A binder at this site had to cover exposed aromatic rings and glycine-rich stretches while accommodating the acidic and basic side chains scattered among them. The target was a Knr4/Smi1-like domain-containing protein from Pseudomonadota, and the starting design was a 94-residue minibinder that met it with its first strand and second helix. All structures and outcomes here came from prediction rather than measurement, and real binding may differ.

Target sequence: MNLEITDSYPSISDDDILALEQDLNIKLPTEYKEFLKCYNGGSPSLQDYKLDGELFDDIGWFFGIRDYPSGQDIKTENEEVADRLLNHYLAIGGSYGGNLICISLKKSDYGSIYRWDHETANYDGDPWEDNMTKISKNLKEFLSNLYAE

Starting binder sequence: GTLILTFEFEFKNFEIEMEFELDVDDDITEDELIDDFEEKFNEKAEKLEEKLESKLDEKEMNQLFRLLAYIYRKLSDRVRRFMKKREKEKEKEQ

The predicted pose of the binder on its target:
């Protein structure tokens, strides 16, 4: 069974990606920029992933670049959680349970994929690492390991 | 005061738009505000489910239920965050 992305938003250009990078004052990993140009958001056909051999969580959709604020827009969603997500992570997708899939912007593991746990986020202070779990070394590995339970 | 919550999401070519107005009296508690939000959310969610029931298959309806749970969690977190900021502001004024 092959992974498909459905319900992607209208295609975007390198200029759209540059505008996002400028708005958020970040530089996106090349692999993620290529993914966005192929699929501007959308829902993966295989949505579950494992950690240490066991079902860990899901991803219901990838955010994209939209021309208006929405629960599917990268900029909107990252602004929503800015006080609960460290600024060296970018949220790139949502789980049905409220967790986020994030890509690392840290020099030490740039492009690695993390799960942000909404239940253990710090709502009373500065964001922390306590609710972050590294899932994959890069986006390609994350996508290749998605499956249907 | 009034807290306005909005959410937009496109699901299977249907645009989901939700807007809630919550009255925030000076003495309202977080739990009371969450209870009010939950009641209003459930009403809108039930109407949306009824509207889409004949247009979605069983798998798509299950996805809708899961999406509604996500929206509820996201918006309830906004209510709790609003109340926490409000309490911090009251402490500063003292």
């Amino acid at each position: 069974m092959n992974l498909e992305i459905t319900d992607s938003y209208p295609s975007i250009s390198d200029d759209d990606i540059l505008a996002l990078e400028q708005d958020l004052n970040i530089k996106l990993p090349t692999e993620y920029k290529e993914f966005l140009k192929c699929y501007n958001g959308g829902s993966p056909s295989l949505q579950d992933y494992k950690l240490d051999g066991e079902l860990f969580d899901d991803i219901g959709w990838f955010f994209g670049i939209r021309d208006y604020p929405s629960g599917q827009d990268i900029k909107t969603e990252n602004e929503e959680v800015a006080d609960r997500l460290l600024n060296h992570y970018l949220a790139i997708g949502g789980s049905y349970g409220g967790n986020l899939i994030c890509i690392s912007l840290k020099k030490s593991d740039y492009g690695s994929i993390y799960r942000w746990d909404h239940e253990t986020a710090n709502y009373d202070g500065d964001p922390w690492e306590d609710n972050m779990t590294k899932i994959s070394k890069n986006l390609k590995e994350f996508l290749s390991n998605l499956y249907a339970e | 005061g009034t807290l306005i919550l909005t959410f937009e999401f496109e699901f299977k070519n249907f645009e989901i738009e939700m807007e809630f107005e919550l009255d925030v009296d000076d003495d309202i508690t977080e739990d009371e505000l969450i209870d009010d939000f939950e009641e209003k959310f459930n009403e809108k969610a039930e109407k949306l489910e009824e509207k889409l029931e004949s247009k979605l298959d069983e798998k798509e309806m299950n996805q809708l239920f899961r999406l509604l749970a996500y929206i509820y969690r996201k918006l309830s977190d906004r209510v709790r965050r609003f109340m926490k900021k409000r309490e911090k502001e009251k402490e500063k004024e003292q």

The starting design served as the current lead until a variant improved on it. Mutation of K to L at position 88 left predicted affinity essentially unchanged and was not kept. Neither side chain, late in the second helix, engaged the target consistently. A salt bridge between binder R66 and target D58 disappeared at no apparent cost.

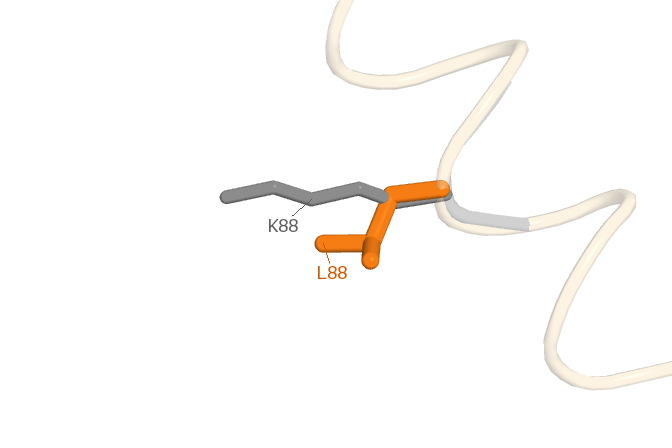
K to L at position 88, with the old binder laid onto the new pose and no target residue near enough to draw; close-ups show old side chains in gray, new ones in orange and target residues in blue. These views use one predicted model apiece and draw its polar contacts as dashes; some don't hold up in repeat predictions, and the text doesn't count them.

Changing F to I at position 9, in the first strand, was predicted to weaken binding. The phenylalanine had rested against target W61, G71 and Q72, whereas the variant could not be placed reliably. A smaller, branched side chain probably could not replace the flat ring.

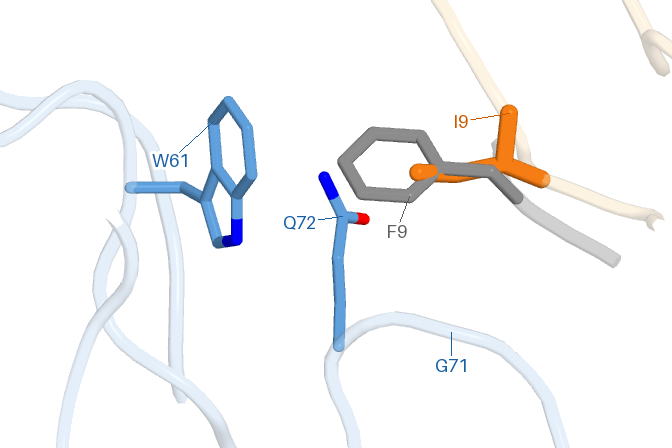
F to I at position 9, with target W61, G71 and Q72.

Predicted affinity was lower with E to G at position 10, and the binding geometry became uncertain. The glutamate had hydrogen bonded to target Q72 through its backbone. Glycine retains those atoms, so its flexibility may instead have loosened the strand.

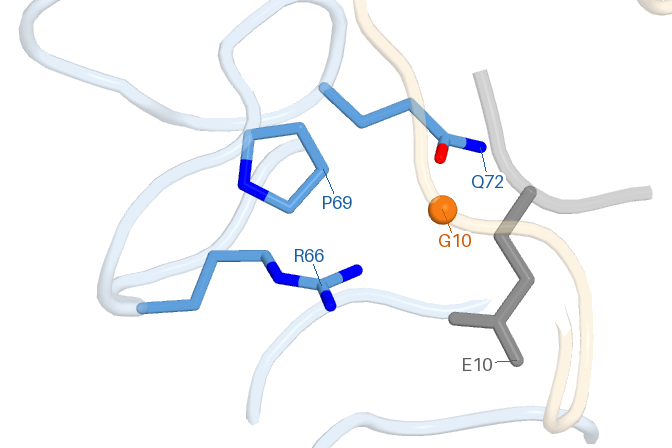
E to G at position 10, with target R66, P69 and Q72.

A variant combining E to S at position 8 and D to E at position 23 was expected to bind about as well as the current lead and was not retained. Serine preserved the backbone hydrogen bond to target G71, while position 23, on the second strand, stayed outside the interface.

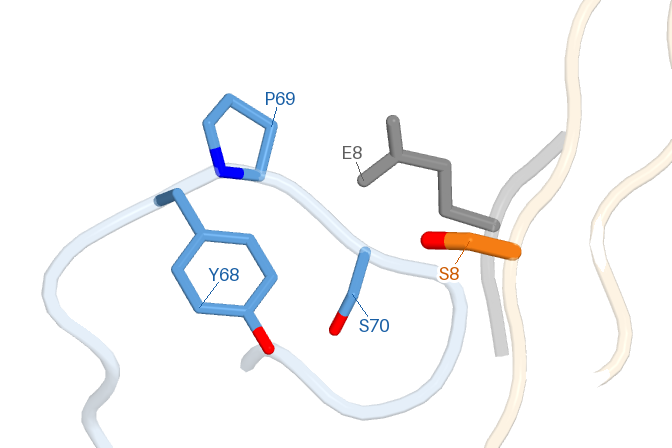
E to S at position 8, with target Y68, P69 and S70.

Together, F to L at position 9 and K to M at position 88 were predicted to diminish binding. No dependable placement emerged. Loss of the ring beside target W61 was the likelier cause, since K88 had lacked a lasting partner, although neither mutation was tested alone.

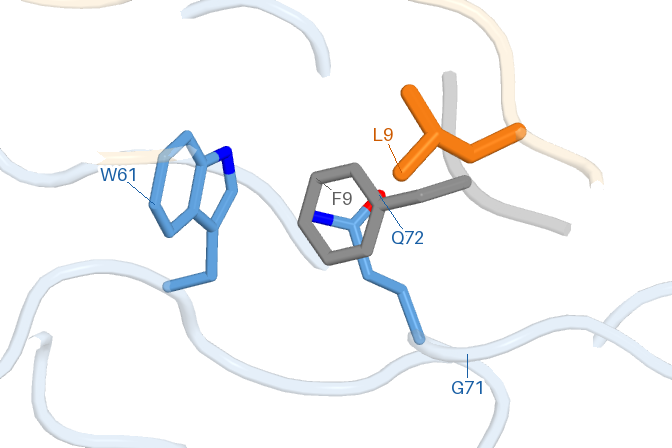
F to L at position 9, with target W61, G71 and Q72.

Mutation of R to L at position 81, in the second helix, was predicted to strengthen binding greatly, and this variant became the current lead. The arginine had formed a salt bridge with target D83 but lay close to the positive charge of target R84. Leucine nestled against target R84 and Y123, plausibly replacing repulsion with nonpolar contact. Binder K85 now paired with target D83, and binder D77 gained a hydrogen bond to target H118.

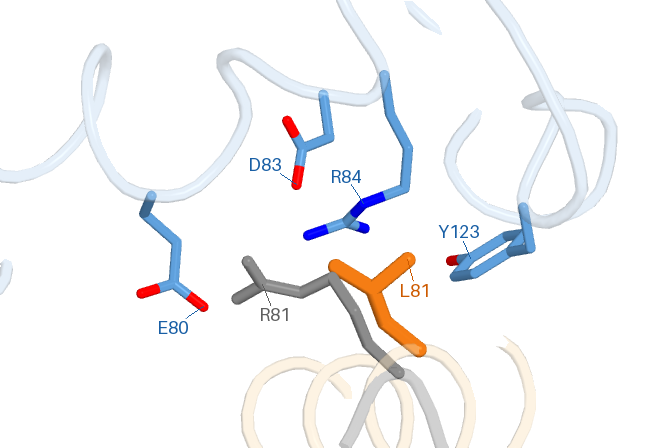
R to L at position 81, with target E80, D83, R84 and Y123.

With K to R at position 74, predicted affinity was higher, and the mutation was carried forward. Both residues formed a salt bridge from the helix to target E77, which the broader guanidinium group may have suited better. Contacts also returned between binder R73 and target H118, and between binder R78 and target E80.

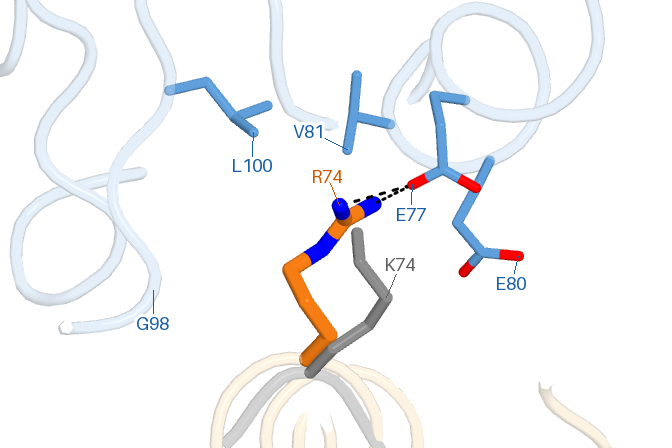
K to R at position 74, with target E77, E80, V81, G98 and L100.

The variant with D to W at position 77 was expected to be a much weaker binder. The aspartate had sat against target H118 and Y123, hydrogen bonding to both. With tryptophan the complex was poorly defined, suggesting that a bulky ring could neither fit there nor replace those bonds.

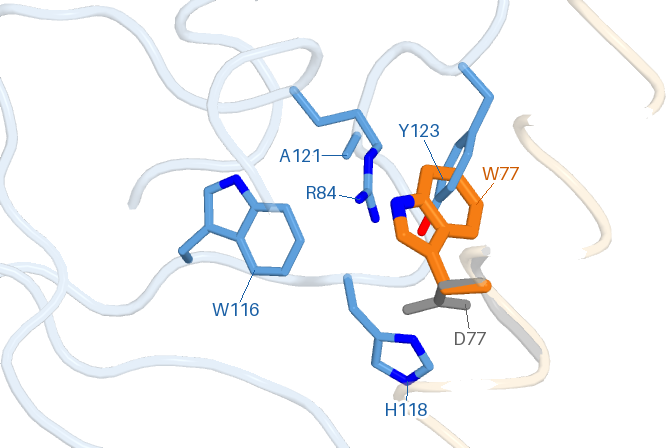
D to W at position 77, with the variant laid onto the earlier pose beside target R84, W116, H118, A121 and Y123.

Exchanging L to H at position 81 made little difference to predicted affinity, so leucine stayed. Histidine touched the same target residues, D83, R84 and Y123. Because it is usually uncharged, this result supported the idea that removing positive charge mattered more than leucine itself.

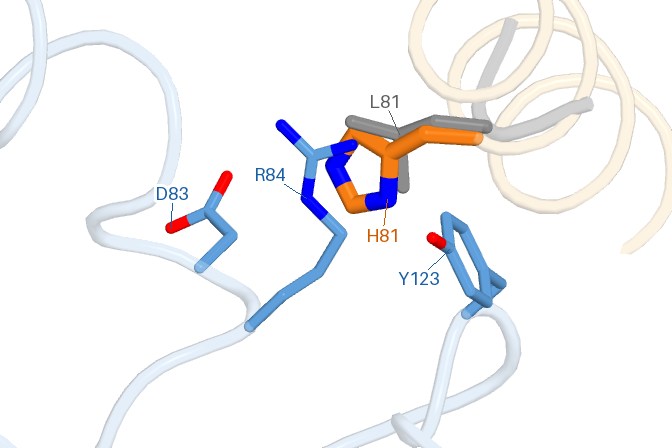
L to H at position 81, with target D83, R84 and Y123.

Mutation of R to T at position 66, earlier in the helix, was expected to reduce affinity sharply. Threonine kept the arginine's contact with target Y96 and added one with target W61. However, binder F9 lost target W61 and Q72, and binder E10 lost its backbone bond to target Q72. Disturbance of the strand may have outweighed new hydrogen bonds from the helix.

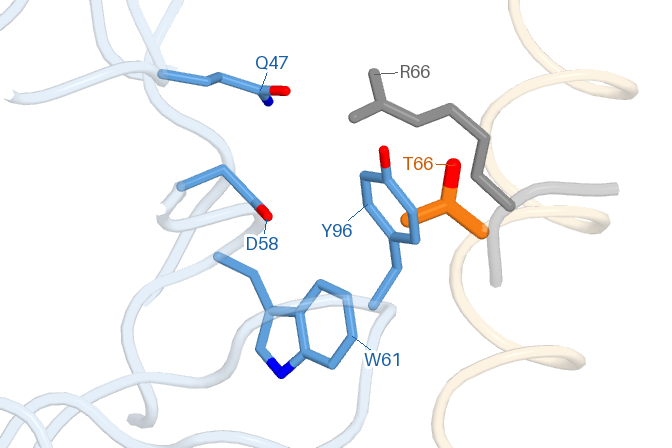
R to T at position 66, with target Q47, D58, W61 and Y96.

Predicted affinity was far lower after Y to W at position 70. The tyrosine had extended from the helix onto target W61, G94, S95, Y96 and G98. Tryptophan gave up target G94 and S95 and reached G71 and E77 instead, suggesting that the larger ring could not settle as closely into this patch.

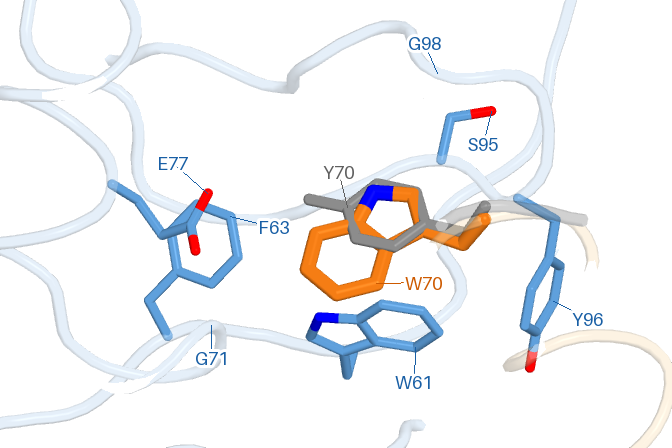
Y to W at position 70, with target W61, F63, G71, E77, S95, Y96 and G98.

Changing K to A at position 12, in a binder loop, had no appreciable effect on predicted binding and was not adopted. The lysine's salt bridge to target D7 was lost, as was one between binder K88 and target D124. Such peripheral charge pairs apparently contributed little.

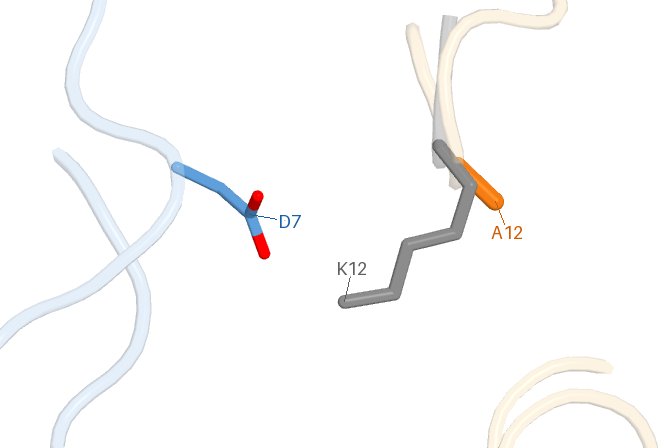
K to A at position 12, with target D7.

Pairing Y to L at position 70 with R to K at position 78 was predicted to weaken binding severely. Leucine left the tyrosine's patch and touched only target G71, while lysine lost the arginine's salt bridge to target E80. The binder moved on the target, breaking strand contacts with target G71 and W61, and the effects of the two mutations could not be separated.

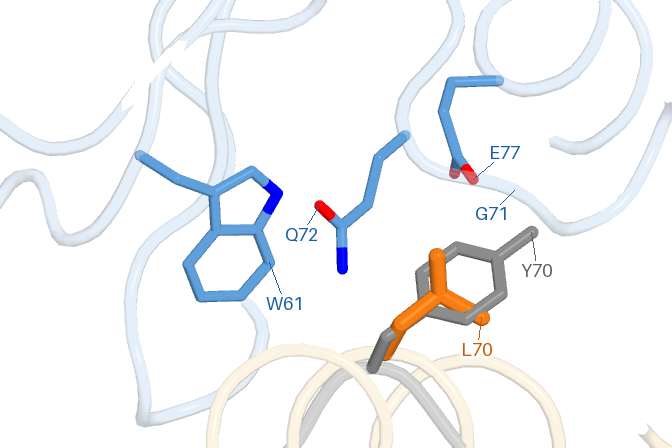
Y to L at position 70, with the old binder laid onto the new pose beside target W61, G71, Q72 and E77.

The combination of R to K at position 78 and L to H at position 81 was expected to reduce affinity. Lysine maintained the salt bridge to target E80, and histidine stayed against target R84 and Y123 but not D83. Histidine alone had been tolerated, implicating the lysine or the pairing, though the contacts offered little explanation.

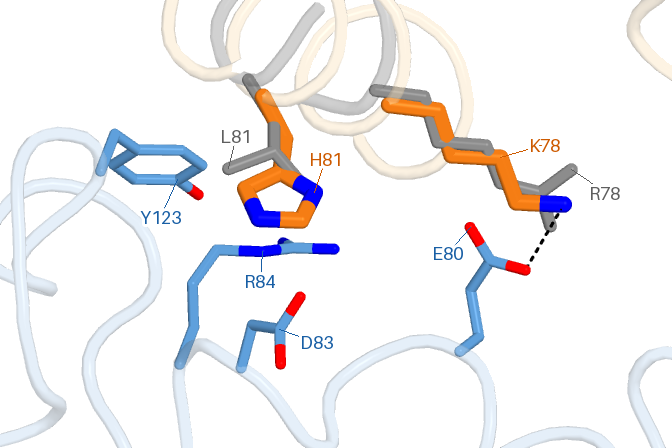
R to K at position 78 and L to H at position 81, with target E80, D83, R84 and Y123.

A variant carrying F to K at position 9 and Y to V at position 70 was expected to be a far weaker binder. It could not be positioned with any certainty. Both original rings had contacted target W61, and a charged chain and a small branched one were presumably poor substitutes.

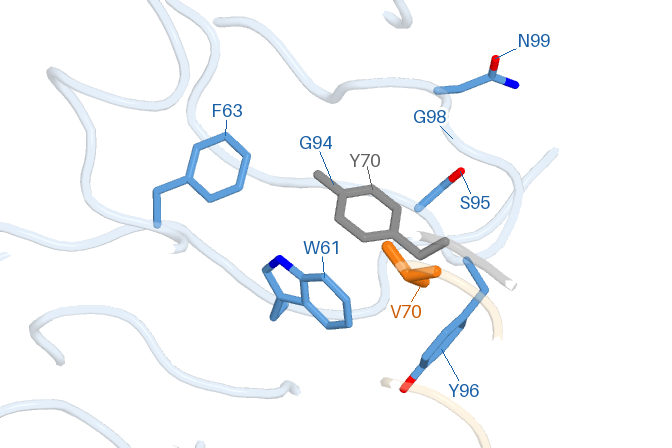
Y to V at position 70, with target W61, F63, G94, S95, Y96, G98 and N99.

Introducing R to E at position 66 with Y to F at position 70 was predicted to diminish binding markedly. Glutamate still touched target Y96, but phenylalanine no longer reached target G94 and S95, and binder L67 separated from target W61. The charge reversal, the missing hydroxyl or both could have been responsible.

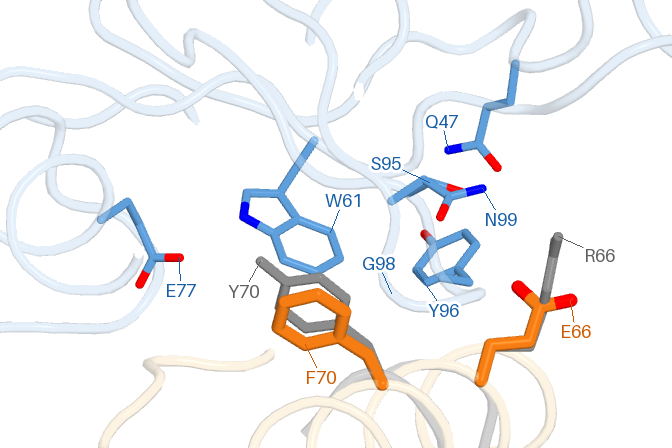
R to E at position 66 and Y to F at position 70, with target Q47, W61, E77, S95, Y96, G98 and N99.

Two helix mutations, I to Y at position 71 and R to Y at position 73, were together predicted to boost binding, and the variant became the current lead. Whereas I71 had made no lasting contact, Y71 hydrogen bonded to target Q72, including its backbone, and to target E77. Binder Y73 covered target G97, G98 and H118, as the arginine had. Binder F11 also replaced F9 against target W61. The new hydrogen bonds offered a plausible explanation, but neither mutation was isolated.

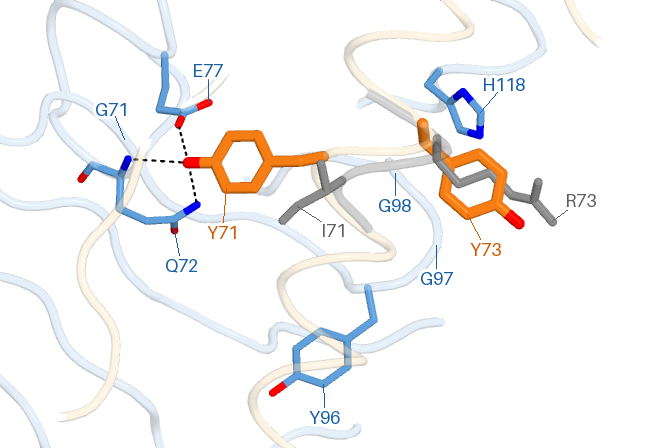
I to Y at position 71 and R to Y at position 73, with target G71, Q72, E77, Y96, G97, G98 and H118.

Predicted affinity held roughly level with E to N at position 8, which was not kept. Asparagine lost the glutamate's hydrogen bonds to target S70 and its contacts with target Y68 and P69. The backbone bond to target G71 survived, as it had with serine, and probably mattered more than the side chain.

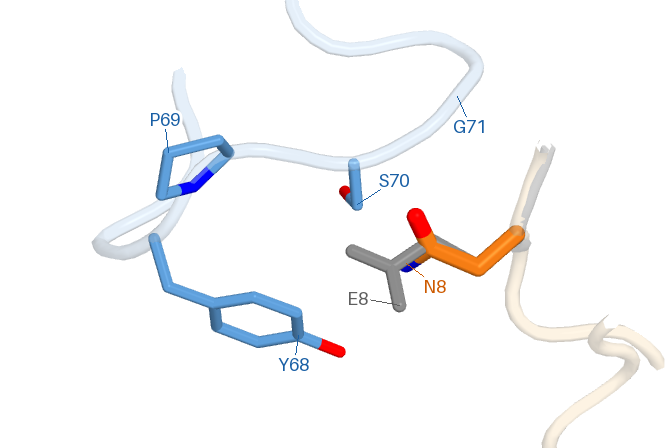
E to N at position 8, with target Y68, P69, S70 and G71.

The best design overall thus carried Y71, Y73, R74 and L81. It had a confidently modelled interface and far higher predicted affinity than the starting design.

Final binder sequence: GTLILTFEFEFKNFEIEMEFELDVDDDITEDELIDDFEEKFNEKAEKLEEKLESKLDEKEMNQLFRLLAYYYYRLSDRVRLFMKKREKEKEKEQ

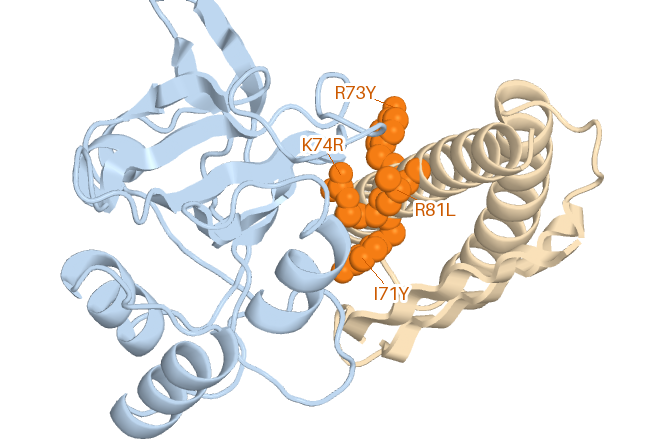
The final complex, with the target in pale blue, the binder in pale orange and side chains that differ from the start as orange spheres.

For this target, the predictions favored a strand bonded through its backbone to target G71, with phenylalanine at binder position 9 and no glycine at 10. Along the helix they favored R66 against target Y96, Y70 on the patch around target G94, and a small hydrogen-bonding D77 beside target H118 and Y123. They also favored arginines at 74 and 78 near target E77 and E80, an uncharged residue at 81 beside target R84, and the tyrosine pair at 71 and 73. Binder positions 8, 12 and 88 tolerated some change. The features to avoid, by these predictions, were positive charge at 81, tryptophan at 70 or 77, threonine at 66 and loss of the aromatic ring at 9.